# Substitutions in a minibinder against a DUF1493 family protein

The target was a DUF1493 family protein from Enterobacterales: MQNIEKEIIEFIDRDYNPRKYFLFGPKRPVTLDTRIRDDLKLVFEDNEELLQTYFHRWRVEPGNFEILDYFHPGYLGRKEPDPHKPLTIAMLVESAKAGRWLYE

The starting minibinder was: SREQRRLAREFEAARRRMQRVLRENRGDRRVMRALAPYARLVRMYDRRVAREGRVSAFTLHQYRRAVQVAEEIAA

Predicted complex (target, then binder):
Amino acid sequence: MQNIEKEIIEFIDRDYNPRKYFLFGPKRPVTLDTRIRDDLKLVFEDNEELLQTYFHRWRVEPGNFEILDYFHPGYLGRKEPDPHKPLTIAMLVESAKAGRWLYE
Amino acid sequence: SREQRRLAREFEAARRRMQRVLRENRGDRRVMRALAPYARLVRMYDRRVAREGRVSAFTLHQYRRAVQVAEEIAA
């Protein structure tokens, strides 16, 4: 578990960061400041799969983690606000180092 | 495995709790509208569990939290 930051960045870059033009063009940089929902443009199911794998692979206790605080499950309603908290790779890294989810 | 059977039993219990909340409030449009995000979330998990034939601890954790909130909304 020596370089948790590198492991998590590589995991996300490999599995959740497709090239801009499908098979061509540059990939977005994946850094500690990358926002999982907003920068990677993943649908809800991909975000949930990413998180399930993350909590399992790095043995992170979920605690008070609530996925609906960070992602809307595909609701298309006109009245649904977007007050969802940002979720960054830095937050994943720090929680993995701690062995538990650190954020409210 | 023993762990999988435990997780599956607990998942089924949580699923029955959610079904009860939805059934008991079916005629109340305001409550059903408030429940809708949680109903959608648990439906996604129902499909995943059916597809994979197993329940992860993370899935059960999120399912239970959704059920708890749904029960509070309906109270």

All structures and binding outcomes described here were computed, and none was measured in the laboratory.

1. The first design introduced A34R/T59A into the binder. A34, in helix 2, had no steady contact with the target, and T59, in helix 3, only grazed target Q52. The design ranked better than the start and became the reference, the best design so far and the basis for further substitutions. R34 found no lasting partner and A59 still grazed Q52, so the contacts did not explain the gain.

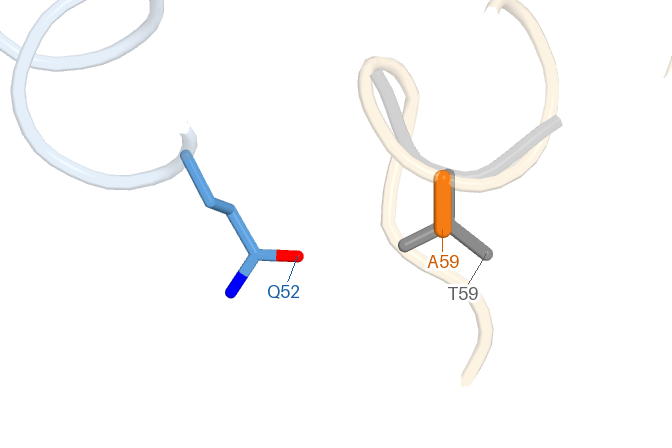
Binder substitution T59A beside target Q52, with the old side chain in gray, the new one in orange and the target in blue. These views use one predicted model apiece and draw its polar contacts as dashes; some don't hold up in repeat predictions, and the text doesn't count them.

2. M44F replaced a methionine in binder helix 2 that lay against target F44 and E48. This design ranked far better and was adopted as the reference. The phenylalanine kept both contacts and also reached target E45. A broad, rigid, nonpolar ring probably covered the target's own ring and the carbon stems of its glutamates more fully than the flexible methionine had.

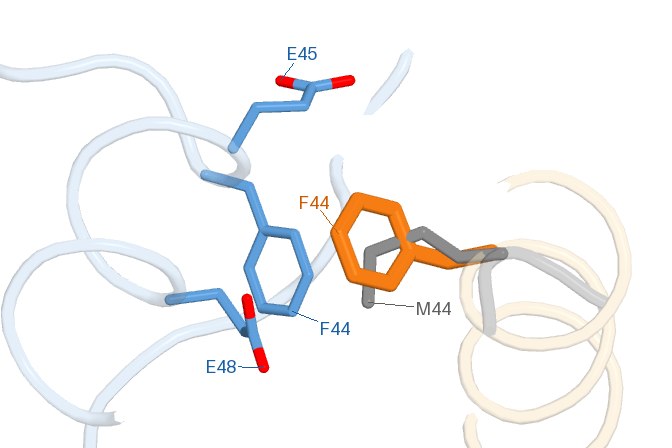
Binder substitution M44F with target F44, E45 and E48.

3. In A14L/R54E/F58Y, only binder F58 belonged to the interface, where it extended from helix 3 to meet target L51, Q52, F55 and F65. The combination ranked far worse, and the binder could not be placed reliably on the target. An added hydroxyl may have been hard to bury in this largely nonpolar patch, although its effect could not be separated from the changes in helix 1 and the loop.

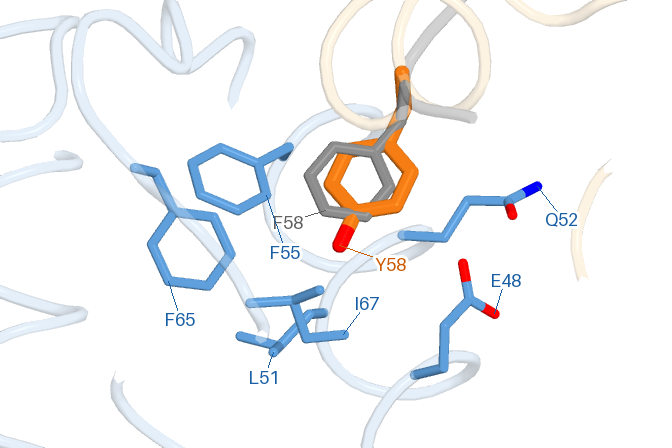
Binder substitution F58Y among target E48, L51, Q52, F55, F65 and I67.

4. F44R exchanged the binder ring covering target F44, E45 and E48 for a positively charged side chain. It ranked far worse than the reference. The arginine formed a salt bridge with target E45 and touched F44 and P73, but no longer covered E48. Elsewhere, binder Q62 settled against target I67, while binder R65 lost its hydrogen bond to the backbone of target G63. Pairing charges apparently did not compensate for the missing aromatic surface.

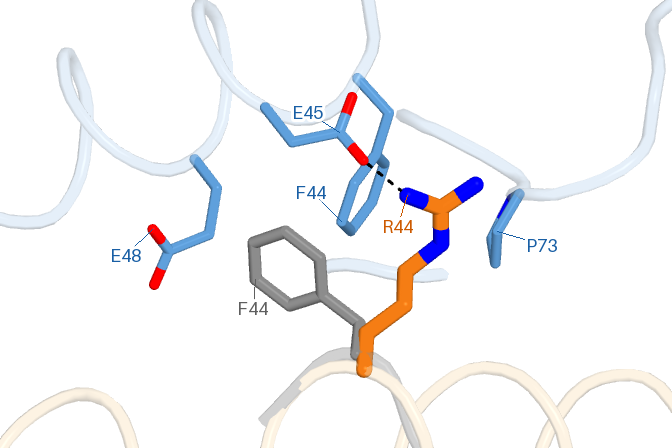
Binder substitution F44R with target F44, E45, E48 and P73.

5. S56H/Q62F/R65N altered three polar binder residues. S56 had hydrogen-bonded to target Q52, Q62 to the backbone of target F65 and I67, and R65 to the backbone of target G63, besides forming a salt bridge with E66. The result ranked far worse, with no dependable arrangement of the complex. Phenylalanine cannot reproduce the hydrogen bonds of an amide, and asparagine lacks the reach and charge of arginine, so several polar anchors may have failed together.

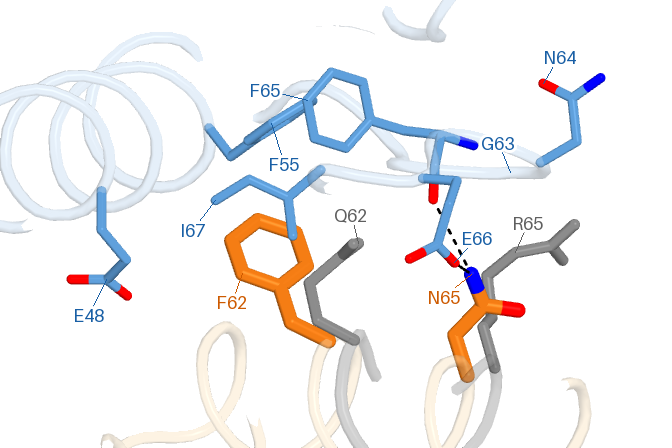
Binder substitutions Q62F and R65N with target E48, F55 and the stretch from G63 to I67.

6. A8M/Y38Q/R54E changed two binder positions outside the interface, along with Y38 in helix 2, which rested on target L68. Ranking better, this design became the new reference. Q38 maintained the contact with L68, M8 and E54 had no steady partners, and binder R40 gained a hydrogen bond to the backbone of target P73. That bond may have helped, but no single substitution could be credited. The presence of R54E here also made it a less likely cause of the decline in design 3.

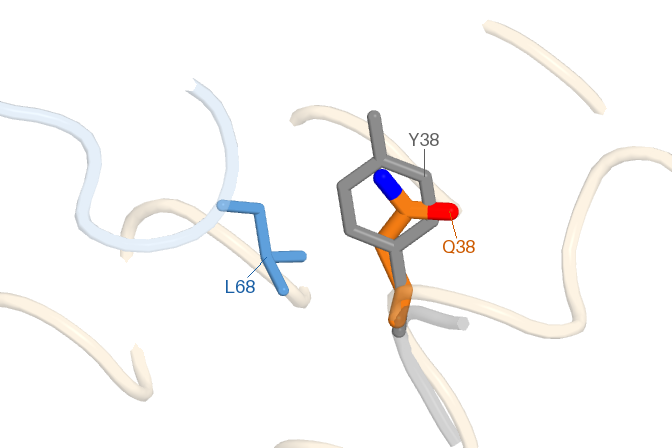
Binder substitution Y38Q beside target L68.

7. Y45I removed a tyrosine in binder helix 2 that both leaned on target E48 and hydrogen-bonded to it. On its own, the substitution ranked far worse. Isoleucine made no persistent target contact, and the salt bridge from binder R51 to target E45 disappeared as well. The short, branched side chain presumably lacked both the length to reach E48 and a donor for its carboxylate.

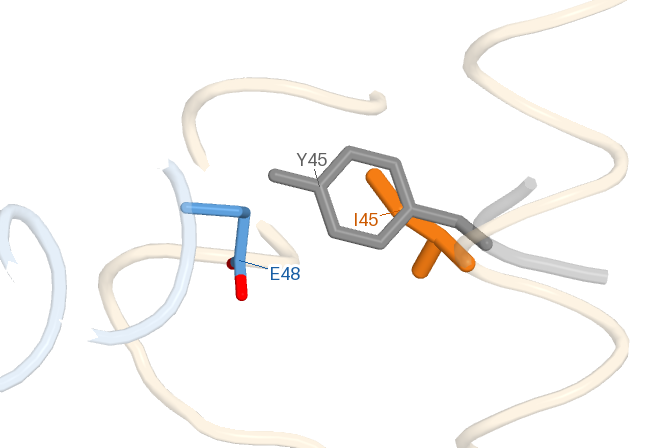
Binder substitution Y45I beside target E48.

8. L41R/F44R placed two arginines in binder helix 2. L41 had nestled among target F44, I67, L68 and P73, next to the binder ring that covered target F44, E45 and E48. The pair ranked far worse. R41 formed a salt bridge with target E66, R44 did so with E45 and E48, and both touched Y75. Binder R40 shifted its backbone bonding from target P73 to Y75 and L76, while binder Q38 and Y45 lost their packing. Even on this acidic surface, close nonpolar fit seemed to matter more than extra salt bridges.

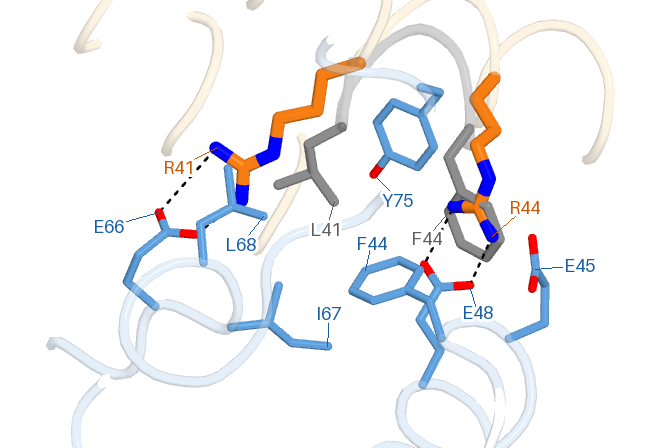
Binder substitutions L41R and F44R with target F44, E45, E48, E66, I67, L68 and Y75.

9. L41G/F44Y/R51K changed the same two nonpolar binder residues, both in contact with target F44, together with R51, the salt-bridge partner of target E45. This design ranked far worse. Y44 preserved the contacts of the phenylalanine, but G41 merely brushed target L68 and P73, K51 held no partner, and binder Q38 came away from L68. The space left by leucine, the poor helix-forming tendency of glycine and the broken salt bridge were all plausible causes.

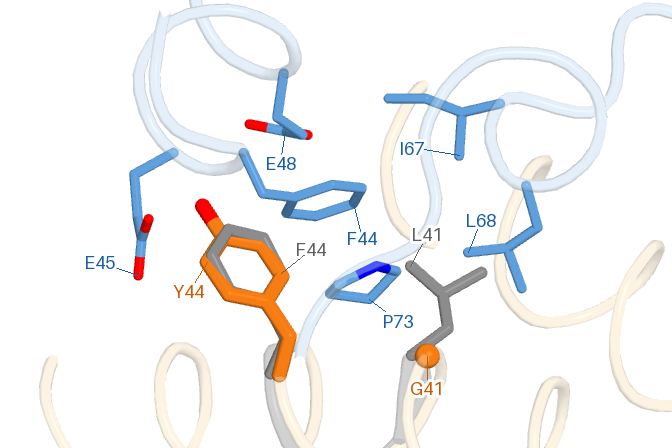
Binder substitutions L41G and F44Y with target F44, E45, E48, I67, L68 and P73.

10. Q38M/F44Y/S56R involved the binder residues touching target L68, the patch of F44, E45 and E48, and Q52, respectively. It ranked worse than the reference. Y44 retained the ring contacts and added a hydrogen bond to target E48. However, M38 scarcely reached L68, R56 touched Q52 without the hydrogen bond that serine had made, and binder R40 lost its bond to target P73. These losses may have outweighed the new bond, though the effect of tyrosine alone remained unknown.

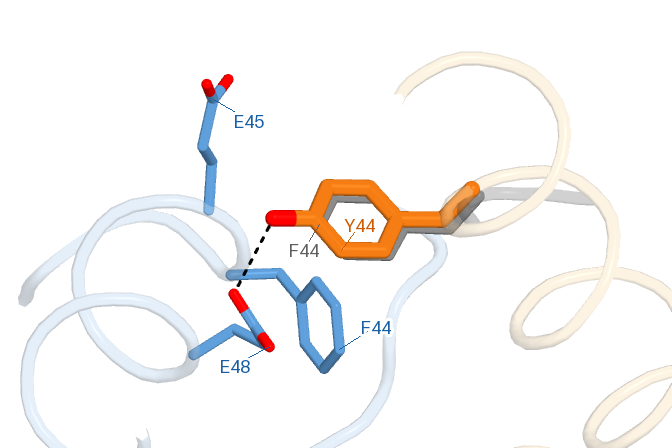
Binder substitution F44Y with target F44, E45 and E48.

11. H61E replaced a histidine in binder helix 3 that sat against target P62 and hydrogen-bonded to the backbone of G63. The glutamate version ranked worse. It made only a glancing contact with G63. A carboxylate offers no ring to lay against proline and cannot donate a hydrogen bond, and its charge was probably ill suited to a target loop that also carried E66.

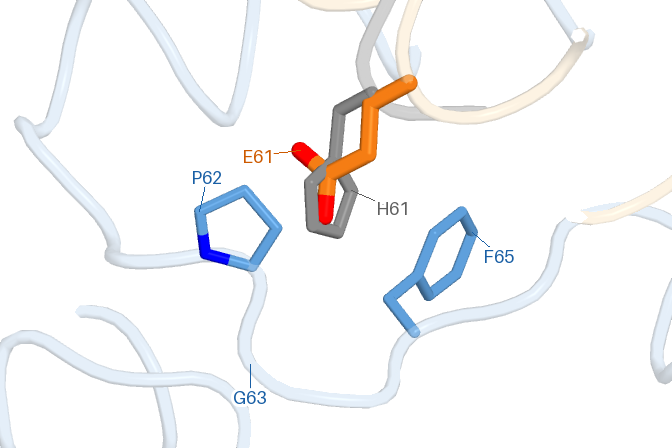
Binder substitution H61E with target P62, G63 and F65.

12. Q38Y/L41A/Q62N restored the tyrosine beside target L68 and shortened two binder side chains: L41, which contacted target F44, I67, L68 and P73, and Q62, which bonded to the backbone of F65 and I67. Together they ranked far worse. Y38 still met L68, but A41 reached only L68, and N62 touched I67 with neither hydrogen bond. Binder H61 switched its bond from target G63 to F65, and binder R51 lost its salt bridge. Insufficient reach at position 41, position 62 or both was a likely explanation.

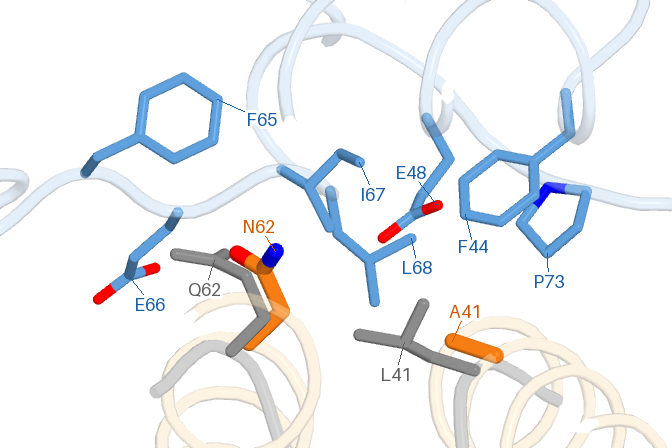
Binder substitutions L41A and Q62N with target F44, E48, F65, E66, I67, L68 and P73.

13. Q38Y/H61R changed the binder glutamine on target L68 and the histidine on target P62 and G63. The design ranked far worse. Both new residues kept those contacts, but binder Q62 lost its hydrogen bond to the backbone of target F65, and binder R65 no longer lay against N64. The longer arginine may have disturbed its neighbors along helix 3, although a contribution from Y38 could not be excluded.

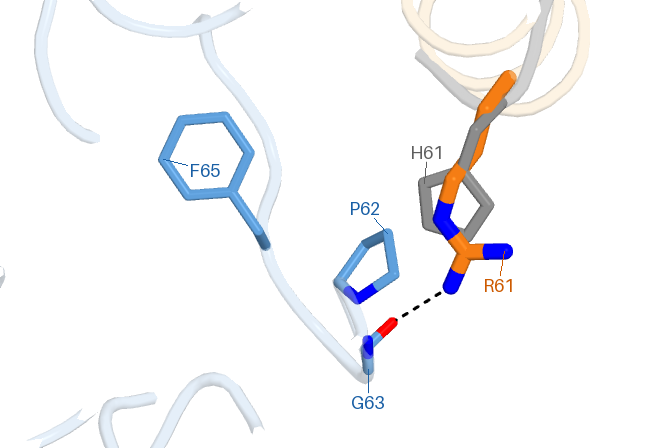
Binder substitution H61R with target P62, G63 and F65.

14. F44M/F58Y/Q62N altered the binder ring on target F44, E45 and E48, the ring on target L51, Q52, F55 and F65, and the glutamine bonded to the target backbone. Against the reference, it ranked far worse. M44 lost target E45, Y58 lost F65, and N62 touched I67 without either backbone bond. Binder R51 and S56 also lost their polar links, H61 again switched partners, and binder R33 approached the like charge of target R78. Design 2 suggested that methionine accounted for part of the decline, while the shares of the other substitutions were unresolved.

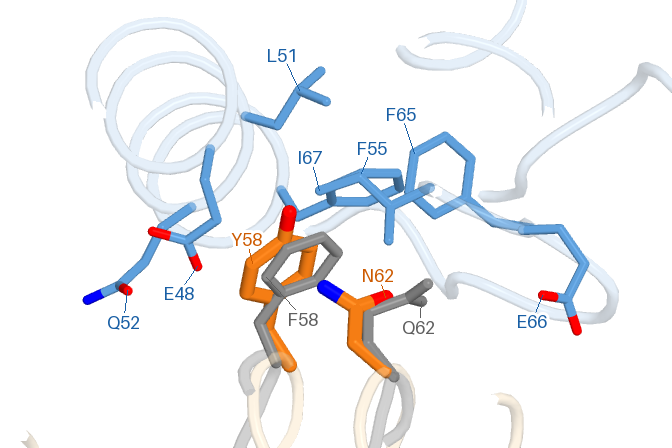
Binder substitutions F58Y and Q62N with target E48, L51, Q52, F55, F65, E66 and I67.

15. F44R, now made in the reference from design 6, again removed the binder ring from target F44, E45 and E48. As before, it ranked far worse. Arginine touched target F44 and P73, hydrogen-bonded to the backbone of G74 and paired with E45, while binder R51 lost its own bridge to E45. The new charge thus appeared to displace an existing partner while giving up the packing on E48.

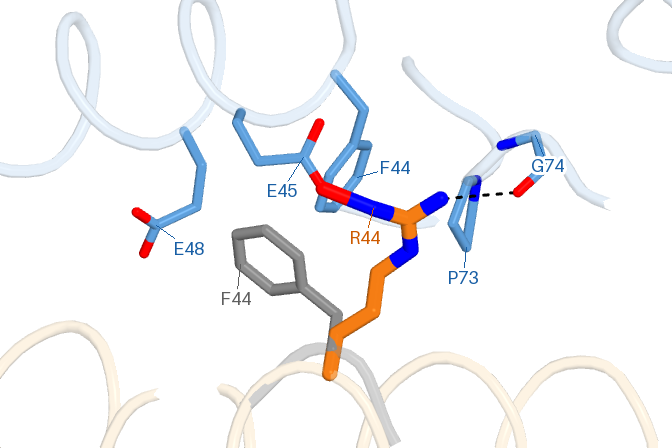
Binder substitution F44R with target F44, E45, E48, P73 and G74.

16. V42A trimmed a valine in binder helix 2 that had no steady contact with the target. The ranking was essentially unchanged, and the reference was retained. Alanine likewise stayed out of the interface, which probably explained why a smaller side chain was tolerated directly beside binder L41.

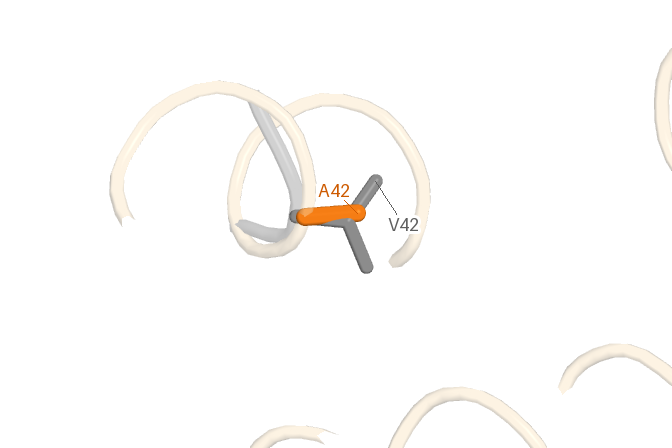
Binder substitution V42A, with no target residue near enough to be drawn.

Design 6 was the best overall and ranked far better than the start, with a confidently predicted interface. It carried A8M/A34R/Y38Q/M44F/R54E/T59A, giving the sequence: SREQRRLMREFEAARRRMQRVLRENRGDRRVMRRLAPQARLVRFYDRRVAREGEVSAFALHQYRRAVQVAEEIAA

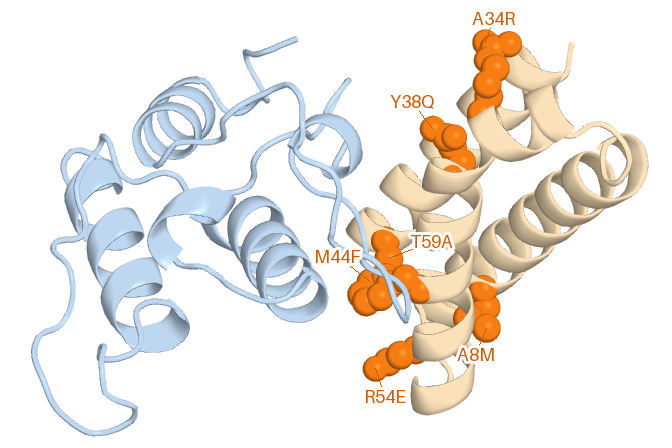
The whole final complex, with the target in pale blue, the binder in pale orange and the side chains that differ from the start as orange spheres.

The predictions favored a binder with fitted nonpolar side chains bordered by polar ones. On helix 2, this meant leucine at position 41, against target F44, I67, L68 and P73, phenylalanine at 44, across target F44, E45 and E48, and tyrosine at 45, hydrogen-bonded to target E48. Single substitutions gave the clearest evidence for positions 44 and 45. Binder R48 and R51 supplied the countercharges for target E48 and E45, while binder R40 and S56 added hydrogen bonds to target P73 and Q52.

On helix 3, the favored design placed phenylalanine at 58 against target L51, F55 and F65. It held the target backbone from G63 to I67 through histidine at 61, glutamine at 62 and arginine at 65, which also paired with target E66. Of these positions, only 61 was changed alone. The predictions disfavored arginine at 44 despite its salt bridges, isoleucine at 45 and glutamate at 61. They also disfavored combinations that shrank or charged L41, added a hydroxyl to F58, put arginine at 61 or removed the backbone hydrogen bonds of Q62.